# Fitting a Minibinder to a YbjN Domain-Containing Protein

How can a small protein cover a nonpolar patch while accommodating the charges around it? That was the problem posed by a site on a YbjN domain-containing protein from Chlamydiia. Its largely helical surface mixed phenylalanine, valine, isoleucine and methionine, which favor burial, with acidic and basic side chains, which are costly to remove from water without a partner.

Target sequence: MIPLSLDSLYDYLTSQSIDVKRQIETDQLYVLFKVQDQEFPVFLRSIDDGELIQLLAFIPISLESKTIPEVARLLHLFNKEIDIPGFGMDEKAKVVFYRVVLPAIEGQVSGEIIGGYINSIKVITETFFPVIAAVVSGTATFSEIVKKANEMDADR

Starting binder, with 63 residues and three helices: NPMVELLEALIKSAEESGLTPESKFLIEVAEEMIRLIEEEGVEFTIADVAAKILNALKRRREQ

Co-folded model of the target and the binder:
């Protein structure tokens, strides 16, 4: 357990060879990852007066109004099936994100749990990014995916 | 083959990130899809990949 502070988190994550950076202007940390040659950040921020730690990844996809309903259903379906939900979207800002919030206990957090969540967010984002992008562009649909999933399951 | 390249990139990413129970399971699914493409000549669209991943995660959750 370590104090929930940016300095303690920075020192811990650096000790684990995670290339964490400071964003001074917003008082948060971030880690940069890549998916299909695009960078995406995972931000770490203390919220609720030091009682919560938020991990927030921005998926490098711009939503399109015509497919927002399809993407919304897709993200809901993913959140049902993954261990640590979850995905979200802001329809006005046209962004897709992945957000996890963990409580501190007496001002302390587990560095190991936070590091594990950063890695899980990376893998989940990289896994689902091509699918999300395809539904945003309309090259795949929510209904098509569900139909194929049902067909494949029935063939078992 | 573009689909094999995508699946190999997912495996590499998961391995580089450290293995969680969920990421190990996703690697297994990707490896099986690569095997089907290379050994059995199966063709997958991105919707097929999505369906495979969803079914695998559903089975994992139901265990």
């Amino acid at each position: 357990m370590i104090p929930l502070s940016l300095d303690s988190l920075y020192d811990y994550l650096t000790s684990q060879s995670i290339d964490v950076k400071r964003q001074i202007e917003t008082d948060q940390l971030y880690v940069l990852f890549k998916v299909q040659d695009q960078e995406f950040p995972v931000f770490l921020r203390s919220i609720d007066d030091g009682e919560l730690i938020q991990l927030l990844a921005f998926i490098p996809i711009s939503l399109e109004s015509k497919t927002i309903p399809e993407v919304a259903r897709l993200l809901h379906l993913f959140n049902k099936e993954i261990d640590i939900p979850g995905f979200g979207m802001d329809e006005k800002a046209k962004v897709v994100f992945y957000r996890v919030v963990l409580p501190a206990i007496e001002g302390q957090v587990s560095g190991e749990i936070i590091g594990g969540y950063i890695n899980s967010i990376k893998v989940i984002t990289e896994t689902f990014f091509p699918v999300i992008a395809a539904v945003v562009s309309g090259t795949a649909t929510f209904s098509e995916i569900v139909k194929k999933a049902n067909e494949m399951d029935a063939d078992r | 083959n573009p689909m094999v390249e995508l699946l190999e990139a997912l495996i590499k990413s998961a391995e580089e990130s450290g293995l969680t129970p969920e990421s190990k399971f996703l690697i297994e699914v990707a490896e099986e899809m690569i095997r089907l493409i290379e050994e059995e000549g199966v063709e997958f669209t991105i919707a097929d990949v999505a369906a495979k991943i969803l079914n695998a995660l559903k089975r994992r959750r139901e265990q």

All structures and binding effects described here were predicted by a model, and none was measured in an experiment.

The starting binder laid its third helix across the site, with further contacts from the first two helices and the loop between them. Each mutant was built from, and compared with, the best design so far, called the baseline. Mutations were always in the binder.

## 1. A51L

The A51L mutant was predicted to bind worse. In helix 3, Ala51 had nestled against target Lys148, Ala149 and Met152. Leucine reached the same partners, but binder Leu6, Leu10 and Ala14 in helix 1 lost their packing. The extra bulk may have tilted the binder, and alanine was retained.

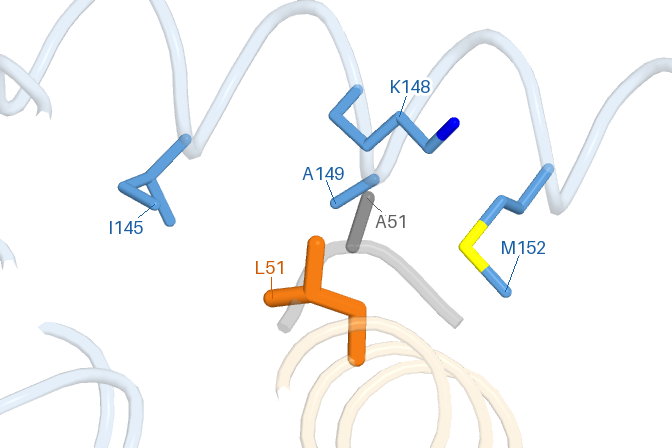
A51L beside target Lys148, Ala149 and Met152, with the old side chain gray, the new one orange and target residues blue. In every panel, a dashed line is a polar contact in that particular model; the text follows the consensus of the predictions, so the two can differ.

## 2. I46R and D48N

Combining I46R with D48N made the modelled interaction far weaker. In helix 3, Ile46 had covered target Pro130, Val131 and Ala134, while Asp48 formed a salt bridge with target Lys148. The mutant could not be placed reliably and was discarded. A charge on a nonpolar patch and a lost ion pair were both plausible causes.

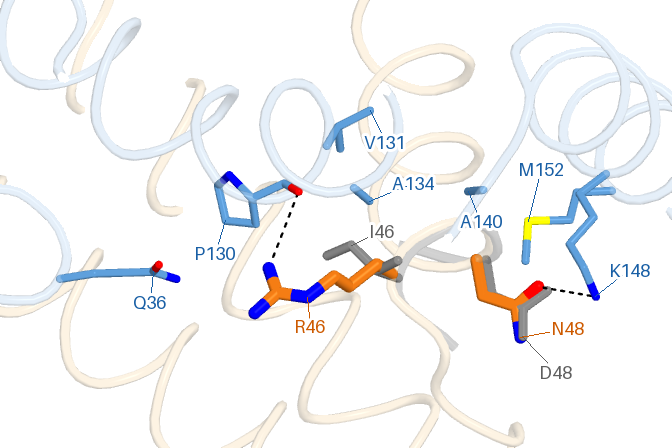
I46R and D48N, shown with target Pro130, Val131, Ala134 and Lys148.

## 3. A14L and I46V

With A14L and I46V, the design was predicted to bind worse. Ala14 in helix 1 had rested on target Val123, which leucine only grazed. The shorter Val46 kept target Ala134 but lost Pro130 and Val131. Poorer packing at either position could have been responsible, and neither mutation was kept.

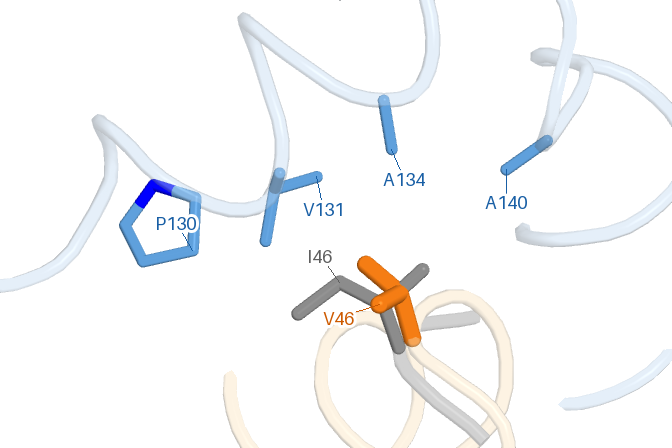
I46V near target Pro130, Val131 and Ala134.

## 4. A47W and N55Y

The pair A47W and N55Y greatly weakened the modelled interaction and was dropped. In helix 3, Ala47 had touched target Glu144 and Lys148, and Asn55 had hydrogen-bonded to the backbone of target Ala149. No dependable arrangement emerged for the mutant, so crowding by the aromatic rings remained a conjecture.

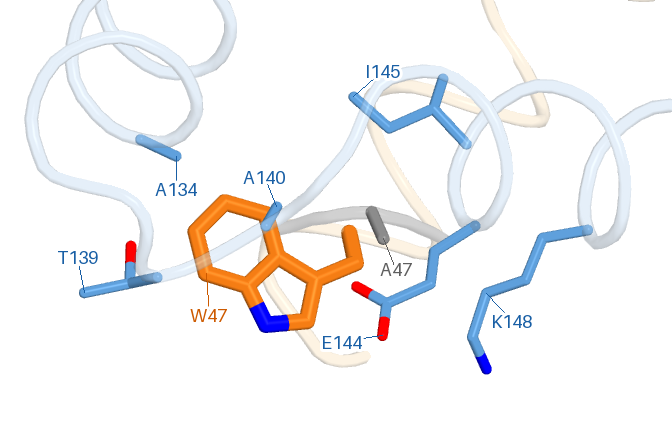
A47W, shown with target Ala140, Glu144, Ile145 and Lys148.

## 5. K52F

The K52F mutant was predicted to bind better and became the baseline. Both side chains at this helix 3 position lay against target Met152, but an aromatic ring may have suited methionine's nonpolar, polarizable side chain better. Binder Leu54 also gained contact with target Glu81.

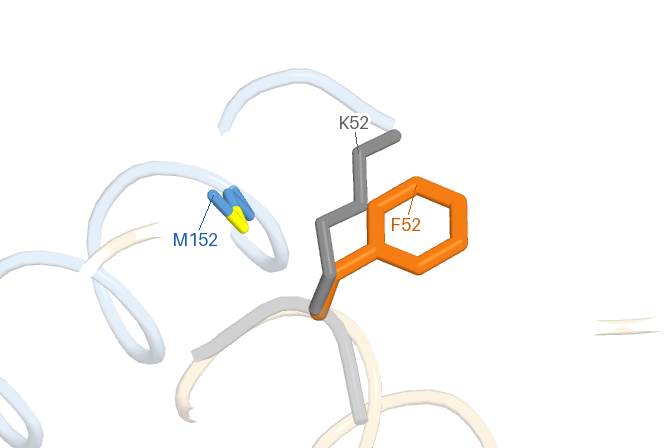
K52F beside target Met152.

## 6. D48E and K58R

Together, D48E and K58R strengthened the modelled interaction, and both were carried forward. These helix 3 mutations preserved the salt bridges to target Lys148 and Asp153, respectively. Glu48, one methylene longer than aspartate, also reached target Met152. Longer side chains with unchanged charges may have fitted more comfortably, although their contributions were not separated.

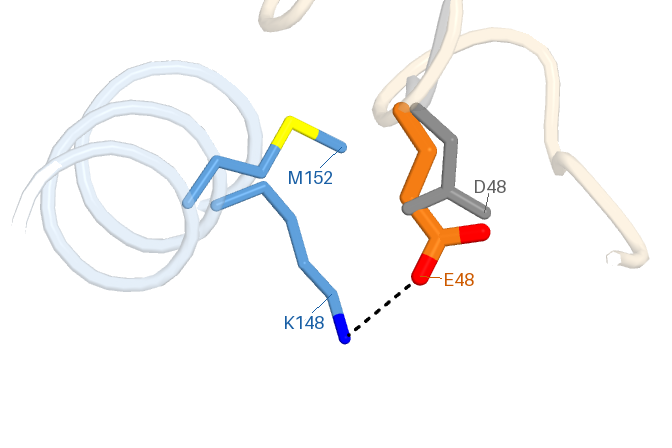
D48E beside target Lys148 and Met152.

## 7. L57Y

After L57Y, the modelled interaction got weaker, so leucine stayed. Leu57 in helix 3 had contacted target Phe128, whereas tyrosine lay against target Glu81, Ile82 and Asp83. Binder Glu22 lost its hydrogen bond to the Asp83 backbone. The larger ring apparently gave up a hydrophobic contact and displaced a neighbor.

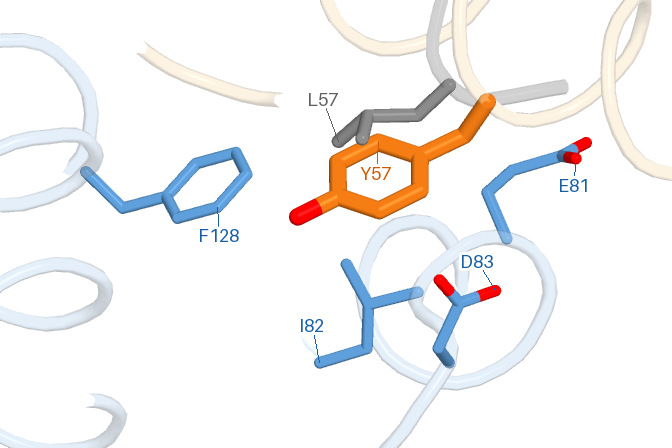
L57Y among target Glu81, Ile82, Asp83 and Phe128.

## 8. V49Y

V49Y gave a mutant that was predicted to bind better, and it became the baseline. Val49 in helix 3 had made no consistent contact. Tyrosine reached target Val131 and hydrogen-bonded to the backbone of target Thr127. Recruiting an idle position probably helped, although contacts also shifted in the binder's first helix and adjoining loop.

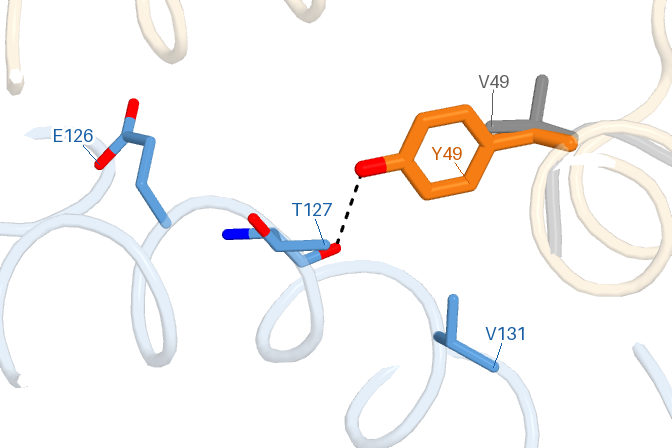
V49Y near target Glu126, Thr127 and Val131.

## 9. E22F and Y49F

E22F with Y49F left predicted binding about the same, and the baseline stood. In helix 2, Phe22 exchanged glutamate's backbone hydrogen bond and likely repulsion at target Asp83 for packing against target Val123, Ile124, Thr127 and Phe128. Phe49 still touched target Val131 but lacked the hydroxyl that had bonded to Thr127. Gains and losses may have cancelled, or each may have been small.

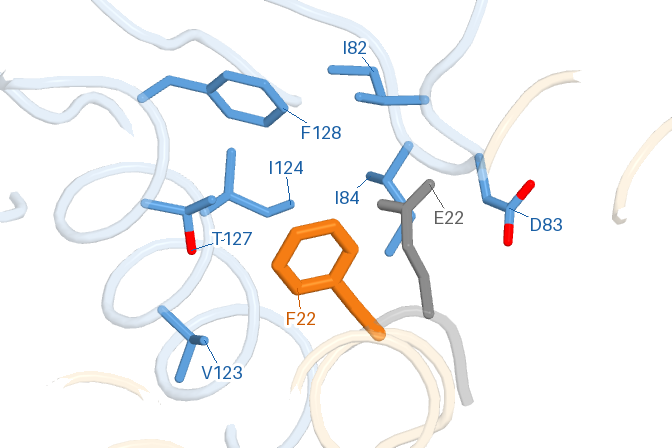
E22F among target Asp83, Val123, Ile124, Thr127 and Phe128.

## 10. L19N and T20Y

The loop mutations L19N and T20Y scarcely altered predicted binding and were not adopted. Asn19 lost leucine's contact with target Asn119. Tyr20 touched target Gly116, giving up threonine's packing on target Tyr117 and hydrogen bonds to Ser120. New contacts from binder Ser13, Ala14 and Ser17 may have compensated.

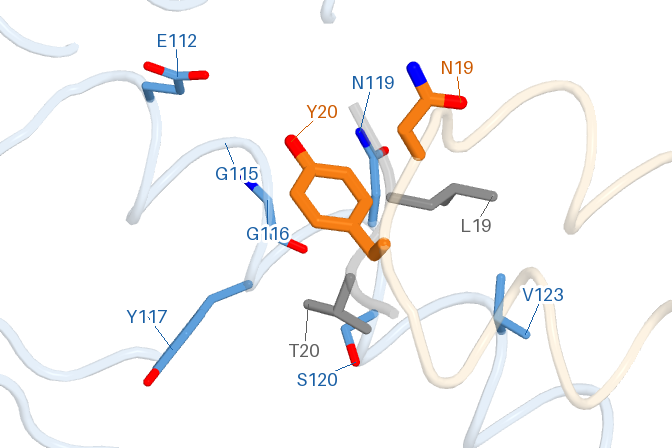
L19N and T20Y near target Gly116, Tyr117, Asn119 and Ser120.

## 11. F52K and R58K

Restoring two lysines through F52K and R58K left the modelled interaction about as strong. Lys52 only brushed target Met152, and Lys58 lacked the salt bridge to target Asp153, while binder Ser13 and Ala14 regained contacts. The earlier benefit of Phe52 therefore seemed to depend on its surroundings. The baseline kept Phe52 and Arg58.

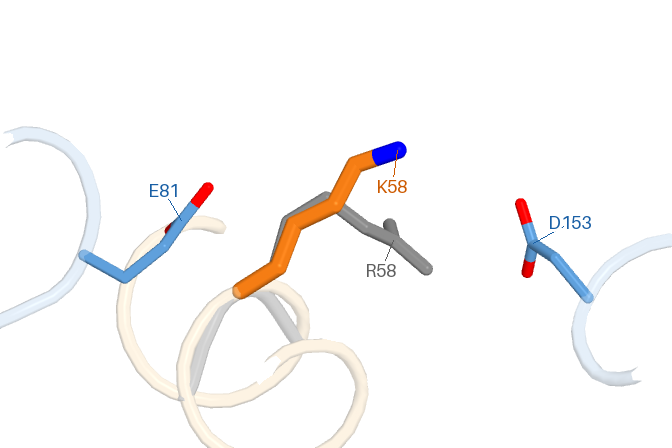
R58K beside target Glu81 and Asp153.

## 12. A9Y and A47E

The mutant carrying A9Y and A47E was predicted to bind better, and both mutations entered the baseline. In helix 1, Tyr9 packed against and hydrogen-bonded to target Glu126, which alanine had hardly reached. Glu47 retained target Glu144 and added Ala140 and Ile145. Either extension could have helped, with glutamate apparently offering packing, since it formed no salt bridge.

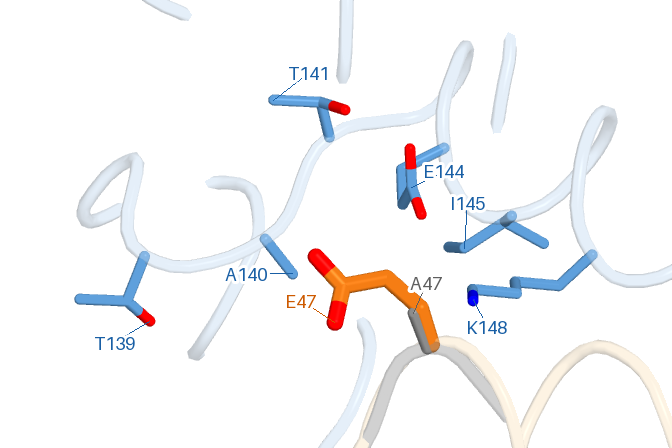
A47E near target Ala140, Glu144 and Ile145.

## 13. A50W and I53E

When A50W and I53E were introduced into helix 3, the modelled interaction got much weaker. Trp50 added target Pro130 to alanine's partners, Val131 and Ile145, but binder Ile46 lost Pro130 and Val131. Glu53 only skimmed target Thr127 and Phe128, which isoleucine had covered. Crowding and a charge facing nonpolar surface were both likely penalties, and the pair was rejected.

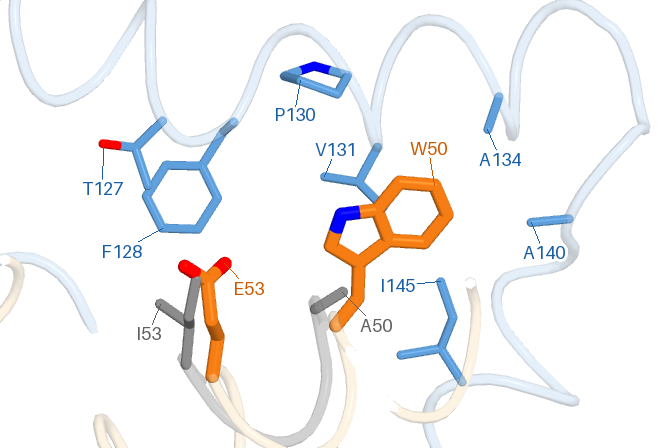
A50W and I53E among target Thr127, Phe128, Pro130, Val131 and Ile145.

## 14. G18S

The loop mutant G18S was predicted to bind worse, so glycine remained. The backbone hydrogen bond to target Asn119 survived, while contacts elsewhere were both gained and lost, leaving no clear explanation. Glycine may have allowed a loop conformation less accessible to serine.

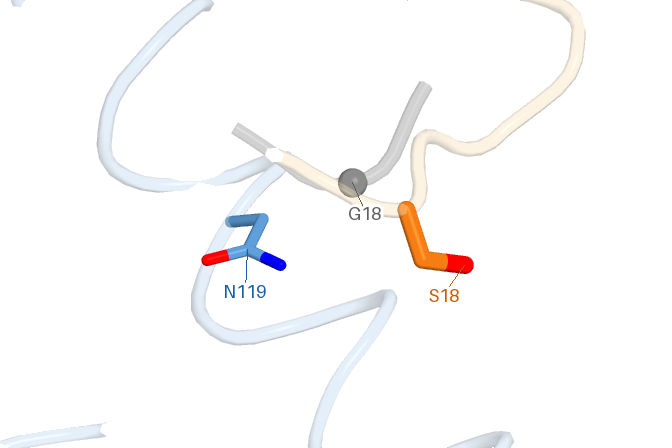
G18S beside target Asn119.

## 15. F52Y and L57E

F52Y and L57E together weakened the modelled interaction and were set aside. Tyr52 preserved the contact with target Met152. Glu57, however, left target Phe128 for Glu81 and approached the negative charge of Asp83, with which binder Glu22 lost its hydrogen bond. The resemblance to L57Y suggested position 57 as the cause without isolating it.

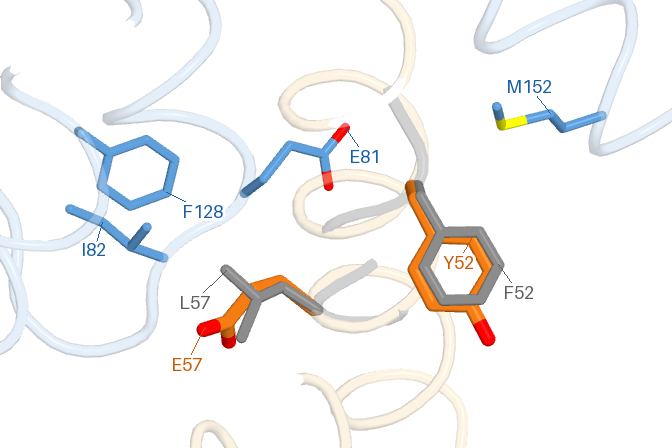
F52Y and L57E with target Glu81, Phe128 and Met152.

## 16. Y49T and R58E

With Y49T and R58E, the design was predicted to bind far worse, and the baseline was unchanged. Thr49 lost tyrosine's contacts with target Thr127 and Val131. Glu58 traded the salt bridge to target Asp153 for one to Lys80, but sat beside the like-charged target Glu81. The new ion pair apparently could not offset the lost contacts and repulsion.

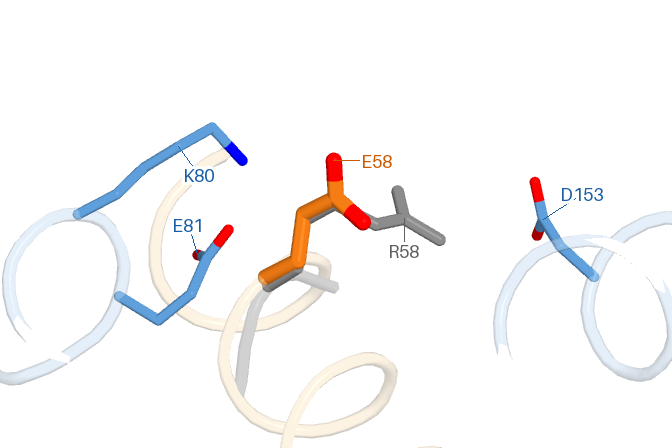
R58E among target Lys80, Glu81 and Asp153.

## What the target favored

The best design was mutant 12, which carried A9Y, A47E, D48E, V49Y, K52F and K58R. It was predicted to bind far better than the starting binder, and its interface was modelled with confidence.

Final sequence: NPMVELLEYLIKSAEESGLTPESKFLIEVAEEMIRLIEEEGVEFTIEEYAAFILNALRRRREQ

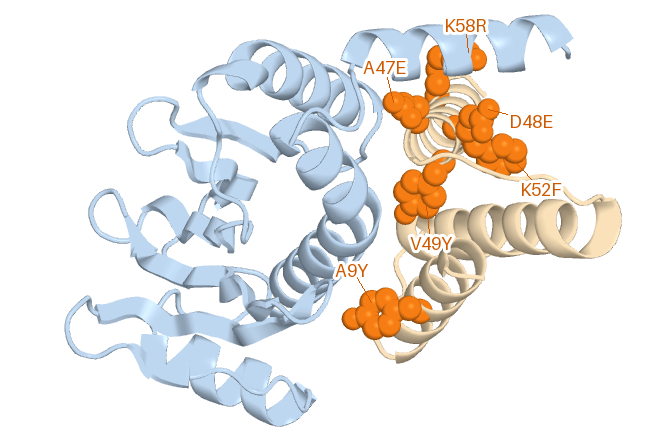
The final complex, with the target pale blue, the binder pale orange and side chains that differ from the start as orange spheres.

The predictions favored an interface carried mainly by a nonpolar face of helix 3. Binder Ile46 covered target Pro130, Val131 and Ala134, while binder Ile53, Leu54 and Leu57 gathered around target Phe128. Alanine was preferred to leucine at binder position 51, and a small residue probably suited position 50 too. Aromatic rings were favored at position 49, beside target Val131, and less consistently at position 52, beside target Met152.

Around this face, the preferred designs matched the target's charges, with an acid at binder position 48 for target Lys148 and a base at 58 near target Glu81 and Asp153. Binder Tyr9 and Glu47, tested only together, extended the contact surface. Binder positions 19, 20 and 22 appeared more tolerant, at least in double mutants.

The predictions argued against serine in place of binder Gly18, extra bulk at position 51 and tyrosine at 57. With less certainty, because the mutations came in pairs, they also disfavored charges at 46, 53 or 57, shorter side chains at 46 or 49, large rings at 47, 50 or 55, and an acid at 58.